The surface that the binder covers is a mostly helical face of the DUF1845 domain-containing protein from Vibrio nigripulchritudo, where leucine, methionine and other greasy side chains are bordered by lysines, arginines and glutamates. The binder is a minibinder of 64 residues, and the target chain may be one domain of the full protein. The structures here are predicted, and the binding outcomes are computed from them; nothing has been measured.

Target sequence: MIMKLRSKRLIQLWDCTTNPSFTKKKRKPVDGSFIYSSLFSVVAYSTQKEITLVTKLAKEMTERLGDMTREKRDHIKNVHERFLSDIDTTELNPFRAAPYVELEIQHKKMTPVNALLIKIFVACDDYFLSLQKARRNGEISEKEQQEKRVEMLRYLERYMSEINERCIRFHKVRKEARNMK
Starting binder sequence: DDLLFFFLRFYPSLTKSQRKRFLKLLGEFISSLFGDDSGVSSSFFFIRFFVKYLIDLEDDDDDD

In the starting model, two binder helices do most of the work. From helix 1, F6, F7 and F10 reach the target's L53 and its neighbors, while D2 forms a salt bridge with the target's K56. From helix 2, F22 and F29 sit among the target's greasy residues, with L26 on L57 and L33 on M61, R64 and R166. Charged and polar contacts lie around them: binder R21 pairs with target E176, and binder E28 with target R169. This starting design is the first template, and each variant is compared with the template of its moment.

The first variant carries V40A, in the loop before helix 3. V40 only grazes the target's R64. For the binder carrying V40A, the predicted association with the target is on par with the template, which stays unchanged. A40 has no lasting contact with the target. Probably little is lost because the valine contributes little there.

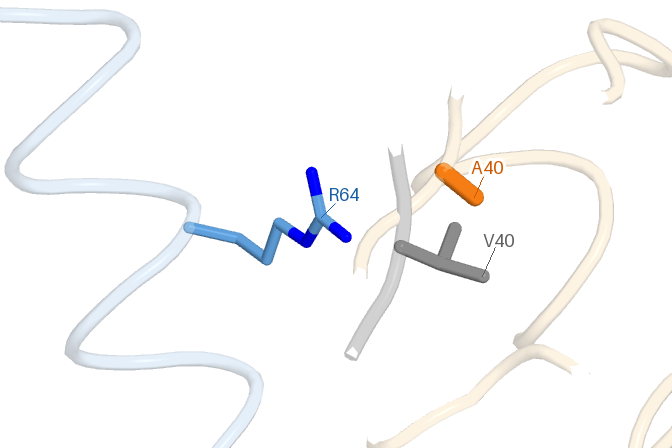
The mutation V40A near target residue R64, with the old side chain in gray, the new one in orange and the target in blue. Here and below, any dashes link polar atoms that lie close in one sampled model; some don't hold up in repeat predictions, and the text doesn't count them.

The next variant carries F34A, near the end of helix 2. F34 lies against the target's R64. The predicted effect of F34A on binding is neutral, and the template is kept. A34 no longer touches the target, so the contact between the ring and R64 appears dispensable in this model.

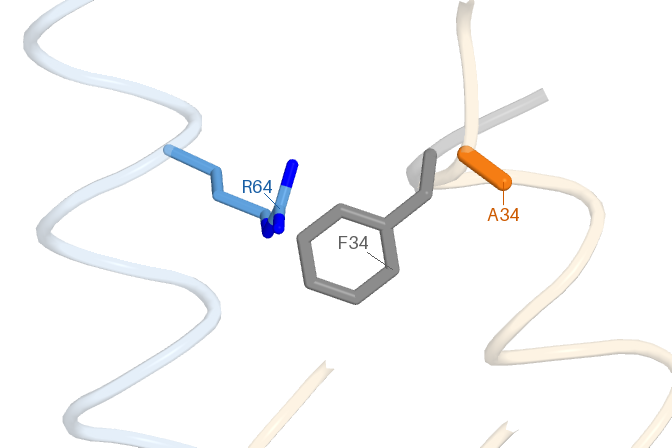
The mutation F34A near target residue R64.

F22Y falls in the middle of helix 2. F22 touches the target's L53, V173, E176, A177 and M180, a largely greasy set of neighbors. The mutation is predicted to render the binder far less sticky toward the target, and it is not kept. The model does not settle on a reliable placement, so no new contacts can be read. A likely reason is that tyrosine's added hydroxyl brings polarity to a mostly nonpolar site.

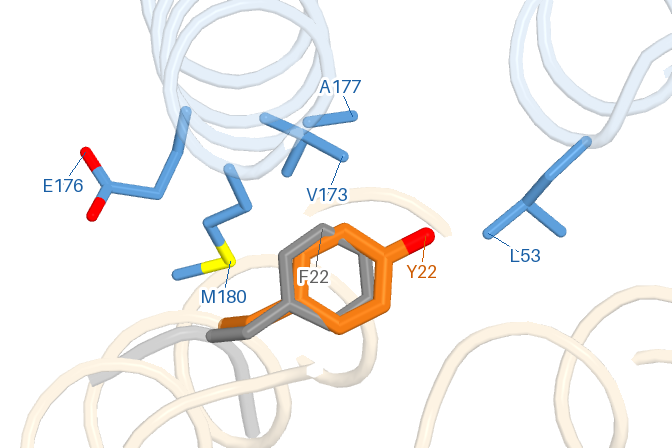
The mutation F22Y, laid onto the template's pose, with target residues L53, V173, E176, A177 and M180.

F6W changes helix 1. F6 touches the target's I51, T52, L53 and K56. Seemingly, the F6W variant's predicted affinity for the target is lower than the template's, so F6 remains. The placement of the variant is uncertain, and its contacts cannot be trusted. Tryptophan is larger than phenylalanine, and the added bulk may be hard to accommodate.

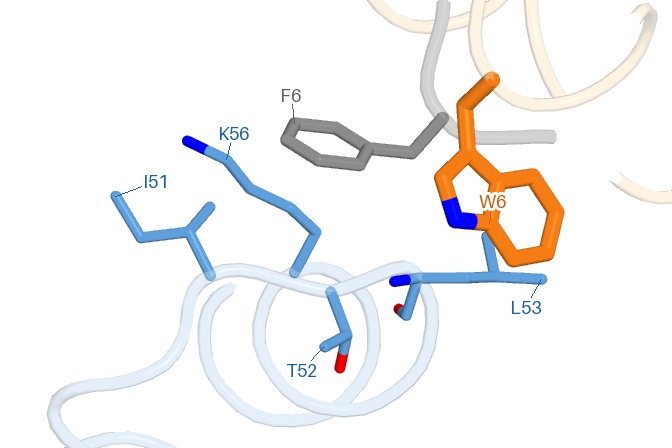
The mutation F6W, laid onto the template's pose, with target residues I51, T52, L53 and K56.

R21Y lies on helix 2, where R21 packs against the target's E176 and forms a salt bridge with it. For the binder carrying R21Y, the predicted association is strongly disfavored relative to the template, and R21 stays. No dependable pose emerges. Tyrosine lacks the positive charge that arginine offers to the glutamate, which may explain the loss.

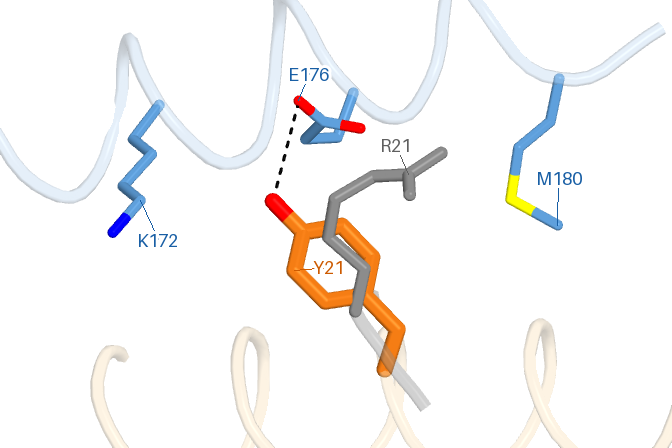
The mutation R21Y with target residues K172, E176 and M180.

F22I returns to the site facing L53, V173, E176, A177 and M180 of the target, this time with a nonpolar replacement. The predicted effect on binding is negative, and the template is retained. Again the modelled complex is too uncertain to yield contacts. Isoleucine is greasy but smaller than phenylalanine and has no ring, so it may fill the site less well.

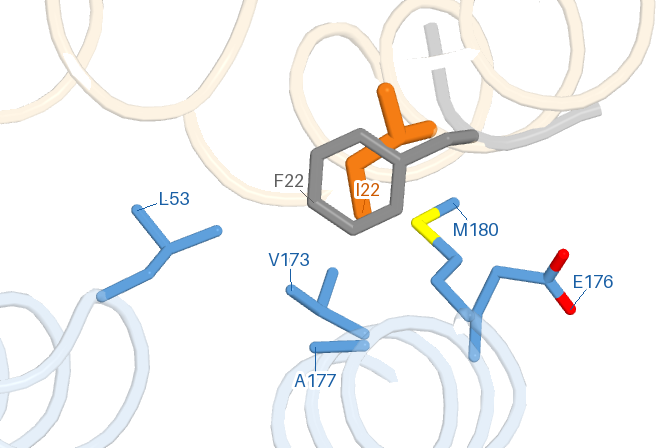
The mutation F22I with target residues L53, V173, E176, A177 and M180.

F29Y sits further along helix 2. F29 touches the target's L57, M61, R169, F170 and V173. The mutation is predicted to render the binder less sticky toward the target, so F29 is kept. The variant has no trustworthy pose. As a likely reason, the new hydroxyl adds polarity beside several greasy target residues.

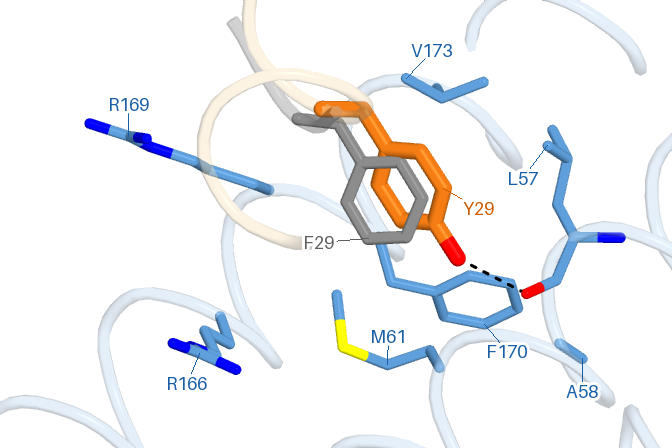
The mutation F29Y with target residues L57, A58, M61, R166, R169, F170 and V173.

L33F lies near the end of helix 2, where L33 packs against the target's M61, R64 and R166. Seemingly, the L33F variant's predicted affinity is higher than the template's, and F33 is carried forward. F33 meets the same three residues. Its larger aromatic side chain may cover them better, although nearby contacts shift too: binder F44 gains R64 while F34 loses it.

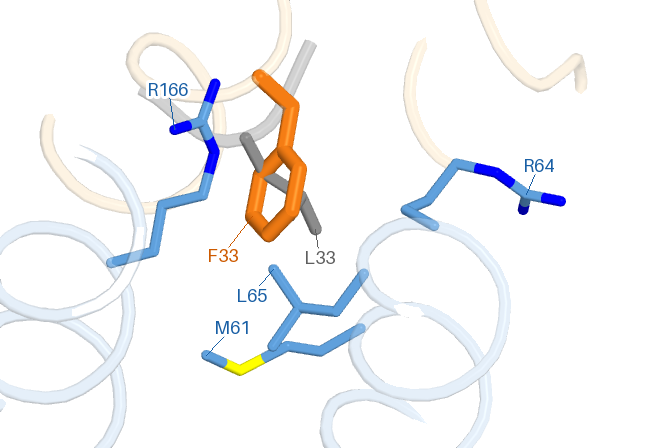
The mutation L33F with target residues M61, R64, L65 and R166.

L14F is in the loop between helices 1 and 2. L14 packs against the target's M180. For the binder carrying L14F, the predicted association is strongly disfavored relative to the template, and L14 stays. The model gives no reliable placement for the variant. The larger ring may simply be too big for this spot.

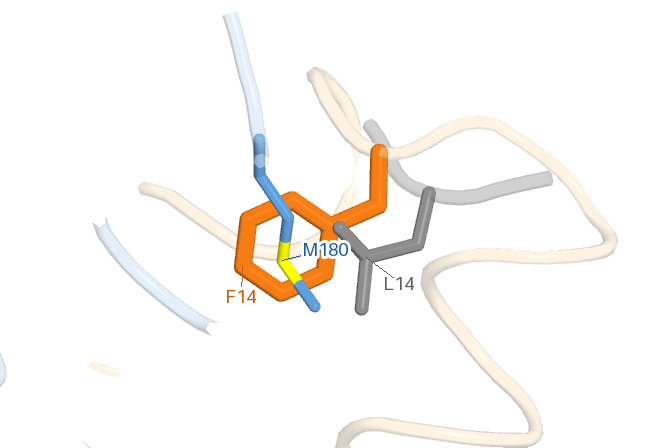
The mutation L14F with target residue M180.

F29L shortens the reach into the site where F29, in the present template, touches the target's M61, R169, F170 and V173. The predicted effect on binding is neutral, and F29 is kept. L29 holds those contacts and adds L57. Leucine is also nonpolar, which may be why it is tolerated here.

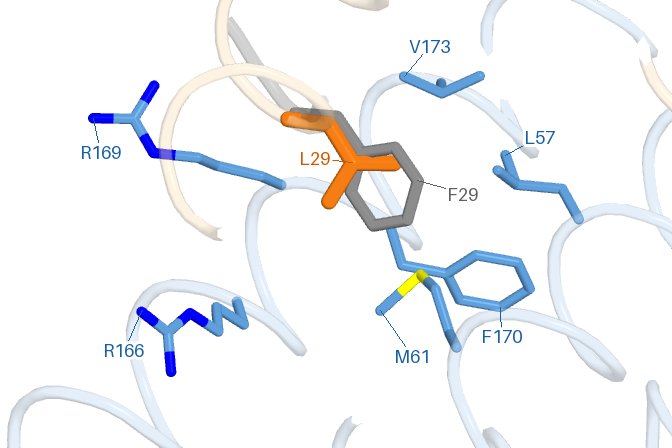
The mutation F29L with target residues L57, M61, R166, R169, F170 and V173.

F6A revisits helix 1, where F6 packs against the target's I51, T52, L53 and K56. The mutation is predicted to render the binder stickier toward the target, and A6 joins F33 in the template. A6 only brushes T52, L53 and K56, so the gain does not come from more contact at this position. Relief from a bulky ring is one possible reason. Elsewhere, salt bridges appear between binder E28 and target R169, and between binder D37 and target K72.

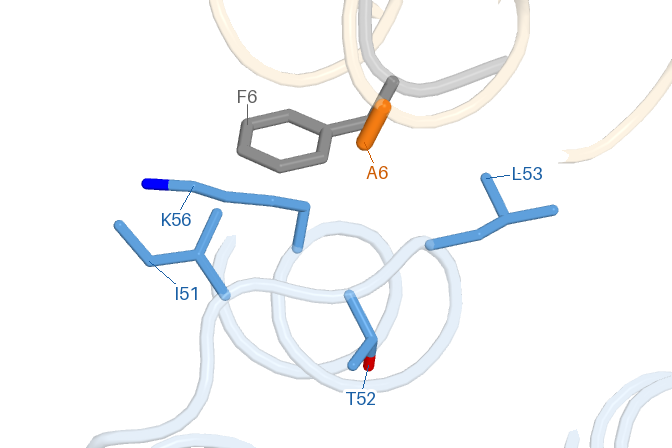
The mutation F6A with target residues I51, T52, L53 and K56.

L26R places a charged side chain on helix 2 where L26 packs against the target's L57. Seemingly, the variant's predicted affinity is far lower than the template's, and L26 stays. The binder settles in a different pose, and R26 has no lasting contact with the target. A positive charge is a poor match for a leucine, which probably contributes.

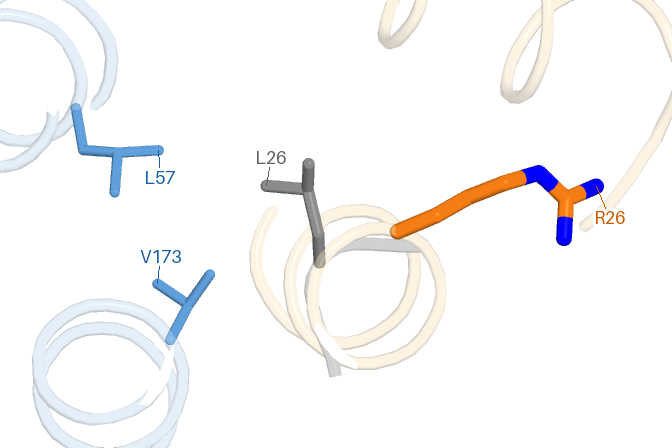
The mutation L26R with target residues L57 and V173.

One variant combines L25T, S32T and S38A. On helix 2, L25 packs against the target's K172 and E176, and S32 makes a hydrogen bond from its backbone to R166. In the following loop, S38 lies loosely near R64, D67, M68 and R166. For the binder carrying all three mutations, the predicted association is favored over the template, and all three are carried forward. T25 now touches K172, V173 and E176 and hydrogen-bonds to E176. T32 keeps the backbone bond to R166, and A38 only grazes R166. The new polar contact at T25 may help, but the three mutations are not separated, so none can claim the gain.

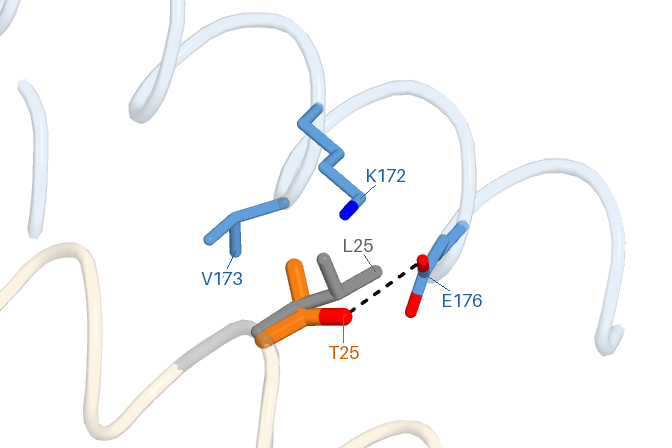
The mutation L25T, from the variant that also carries S32T and S38A, with target residues K172, V173 and E176.

F29L is tried again, now beside A6, T25, T32, F33 and A38. F29 touches the target's L57, M61, R169, F170 and V173. The predicted effect on binding is negative this time, and F29 stays. L29 reaches the same five residues, while binder L26 loses its contact with L57. The contacts at position 29 do not explain the drop; the smaller, non-aromatic side chain may fill the site less fully.

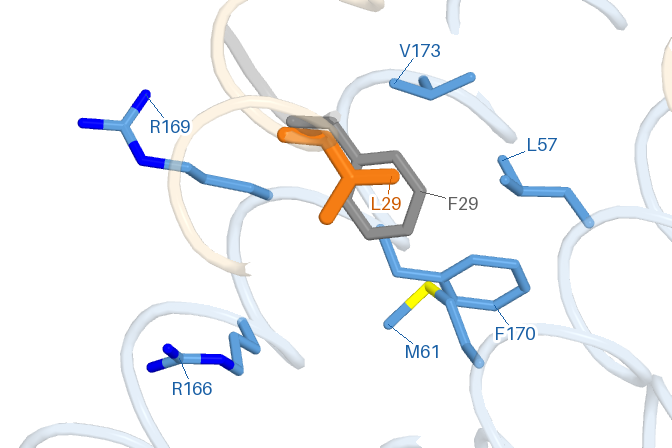
The mutation F29L in the later template, with target residues L57, M61, R166, R169, F170 and V173.

R9K exchanges one positive side chain for another on helix 1, where R9 lightly touches the target's I51. The mutation is predicted to render the binder no more or less sticky toward the target, and R9 is kept. K9 has no lasting contact. With the charge preserved and so little contact to lose, a neutral result is unsurprising.

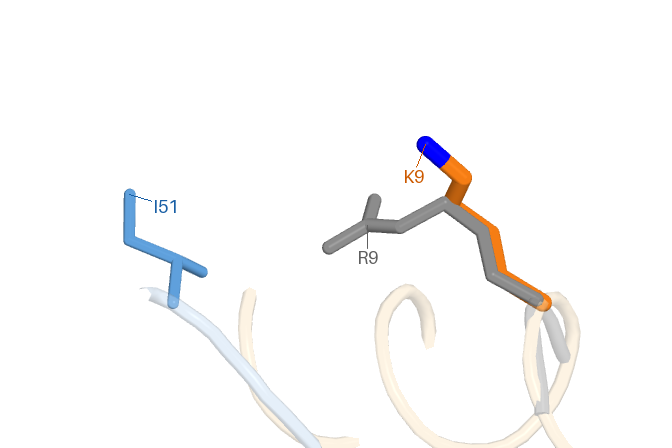
The mutation R9K near target residue I51.

The best design is therefore the template carrying F6A, L25T, S32T, L33F and S38A, which is predicted to bind far better than the starting design.

Final binder sequence: DDLLFAFLRFYPSLTKSQRKRFLKTLGEFISTFFGDDAGVSSSFFFIRFFVKYLIDLEDDDDDD

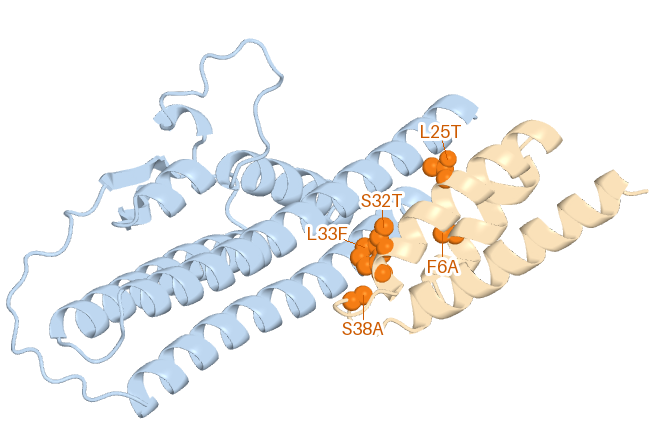
The whole final complex, with the target in pale blue, the binder in pale orange and the side chains that differ from the start as orange spheres.

What the predictions favor for this target is a greasy core carried by helix 2 of the binder. Position 22, facing L53, V173, A177 and M180, is best left as phenylalanine, since both tyrosine and isoleucine are disfavored. Position 29, facing L57, M61, F170 and V173, also favors phenylalanine: tyrosine is disfavored, and leucine is neutral in one template and worse in another. Position 26 wants a nonpolar side chain against L57 and V173, not a positive charge. At position 33, phenylalanine is favored over leucine against M61, R64 and R166.

Size matters at the edges. Position 6 favors small alanine over phenylalanine, and tryptophan fares worse than phenylalanine; position 14 favors leucine over phenylalanine beside M180. Arginine at position 21 is favored over tyrosine, plausibly for its charge near E176, although the final model shows it against M180 instead. Threonine at 25 offers E176 a hydrogen bond, but its benefit remains tied to the changes at 32 and 38. Positions 9, 34 and 40 tolerate the single changes tried, each in its own template. The main things to avoid are added polarity or charge in the greasy core, and extra bulk at positions 6 and 14.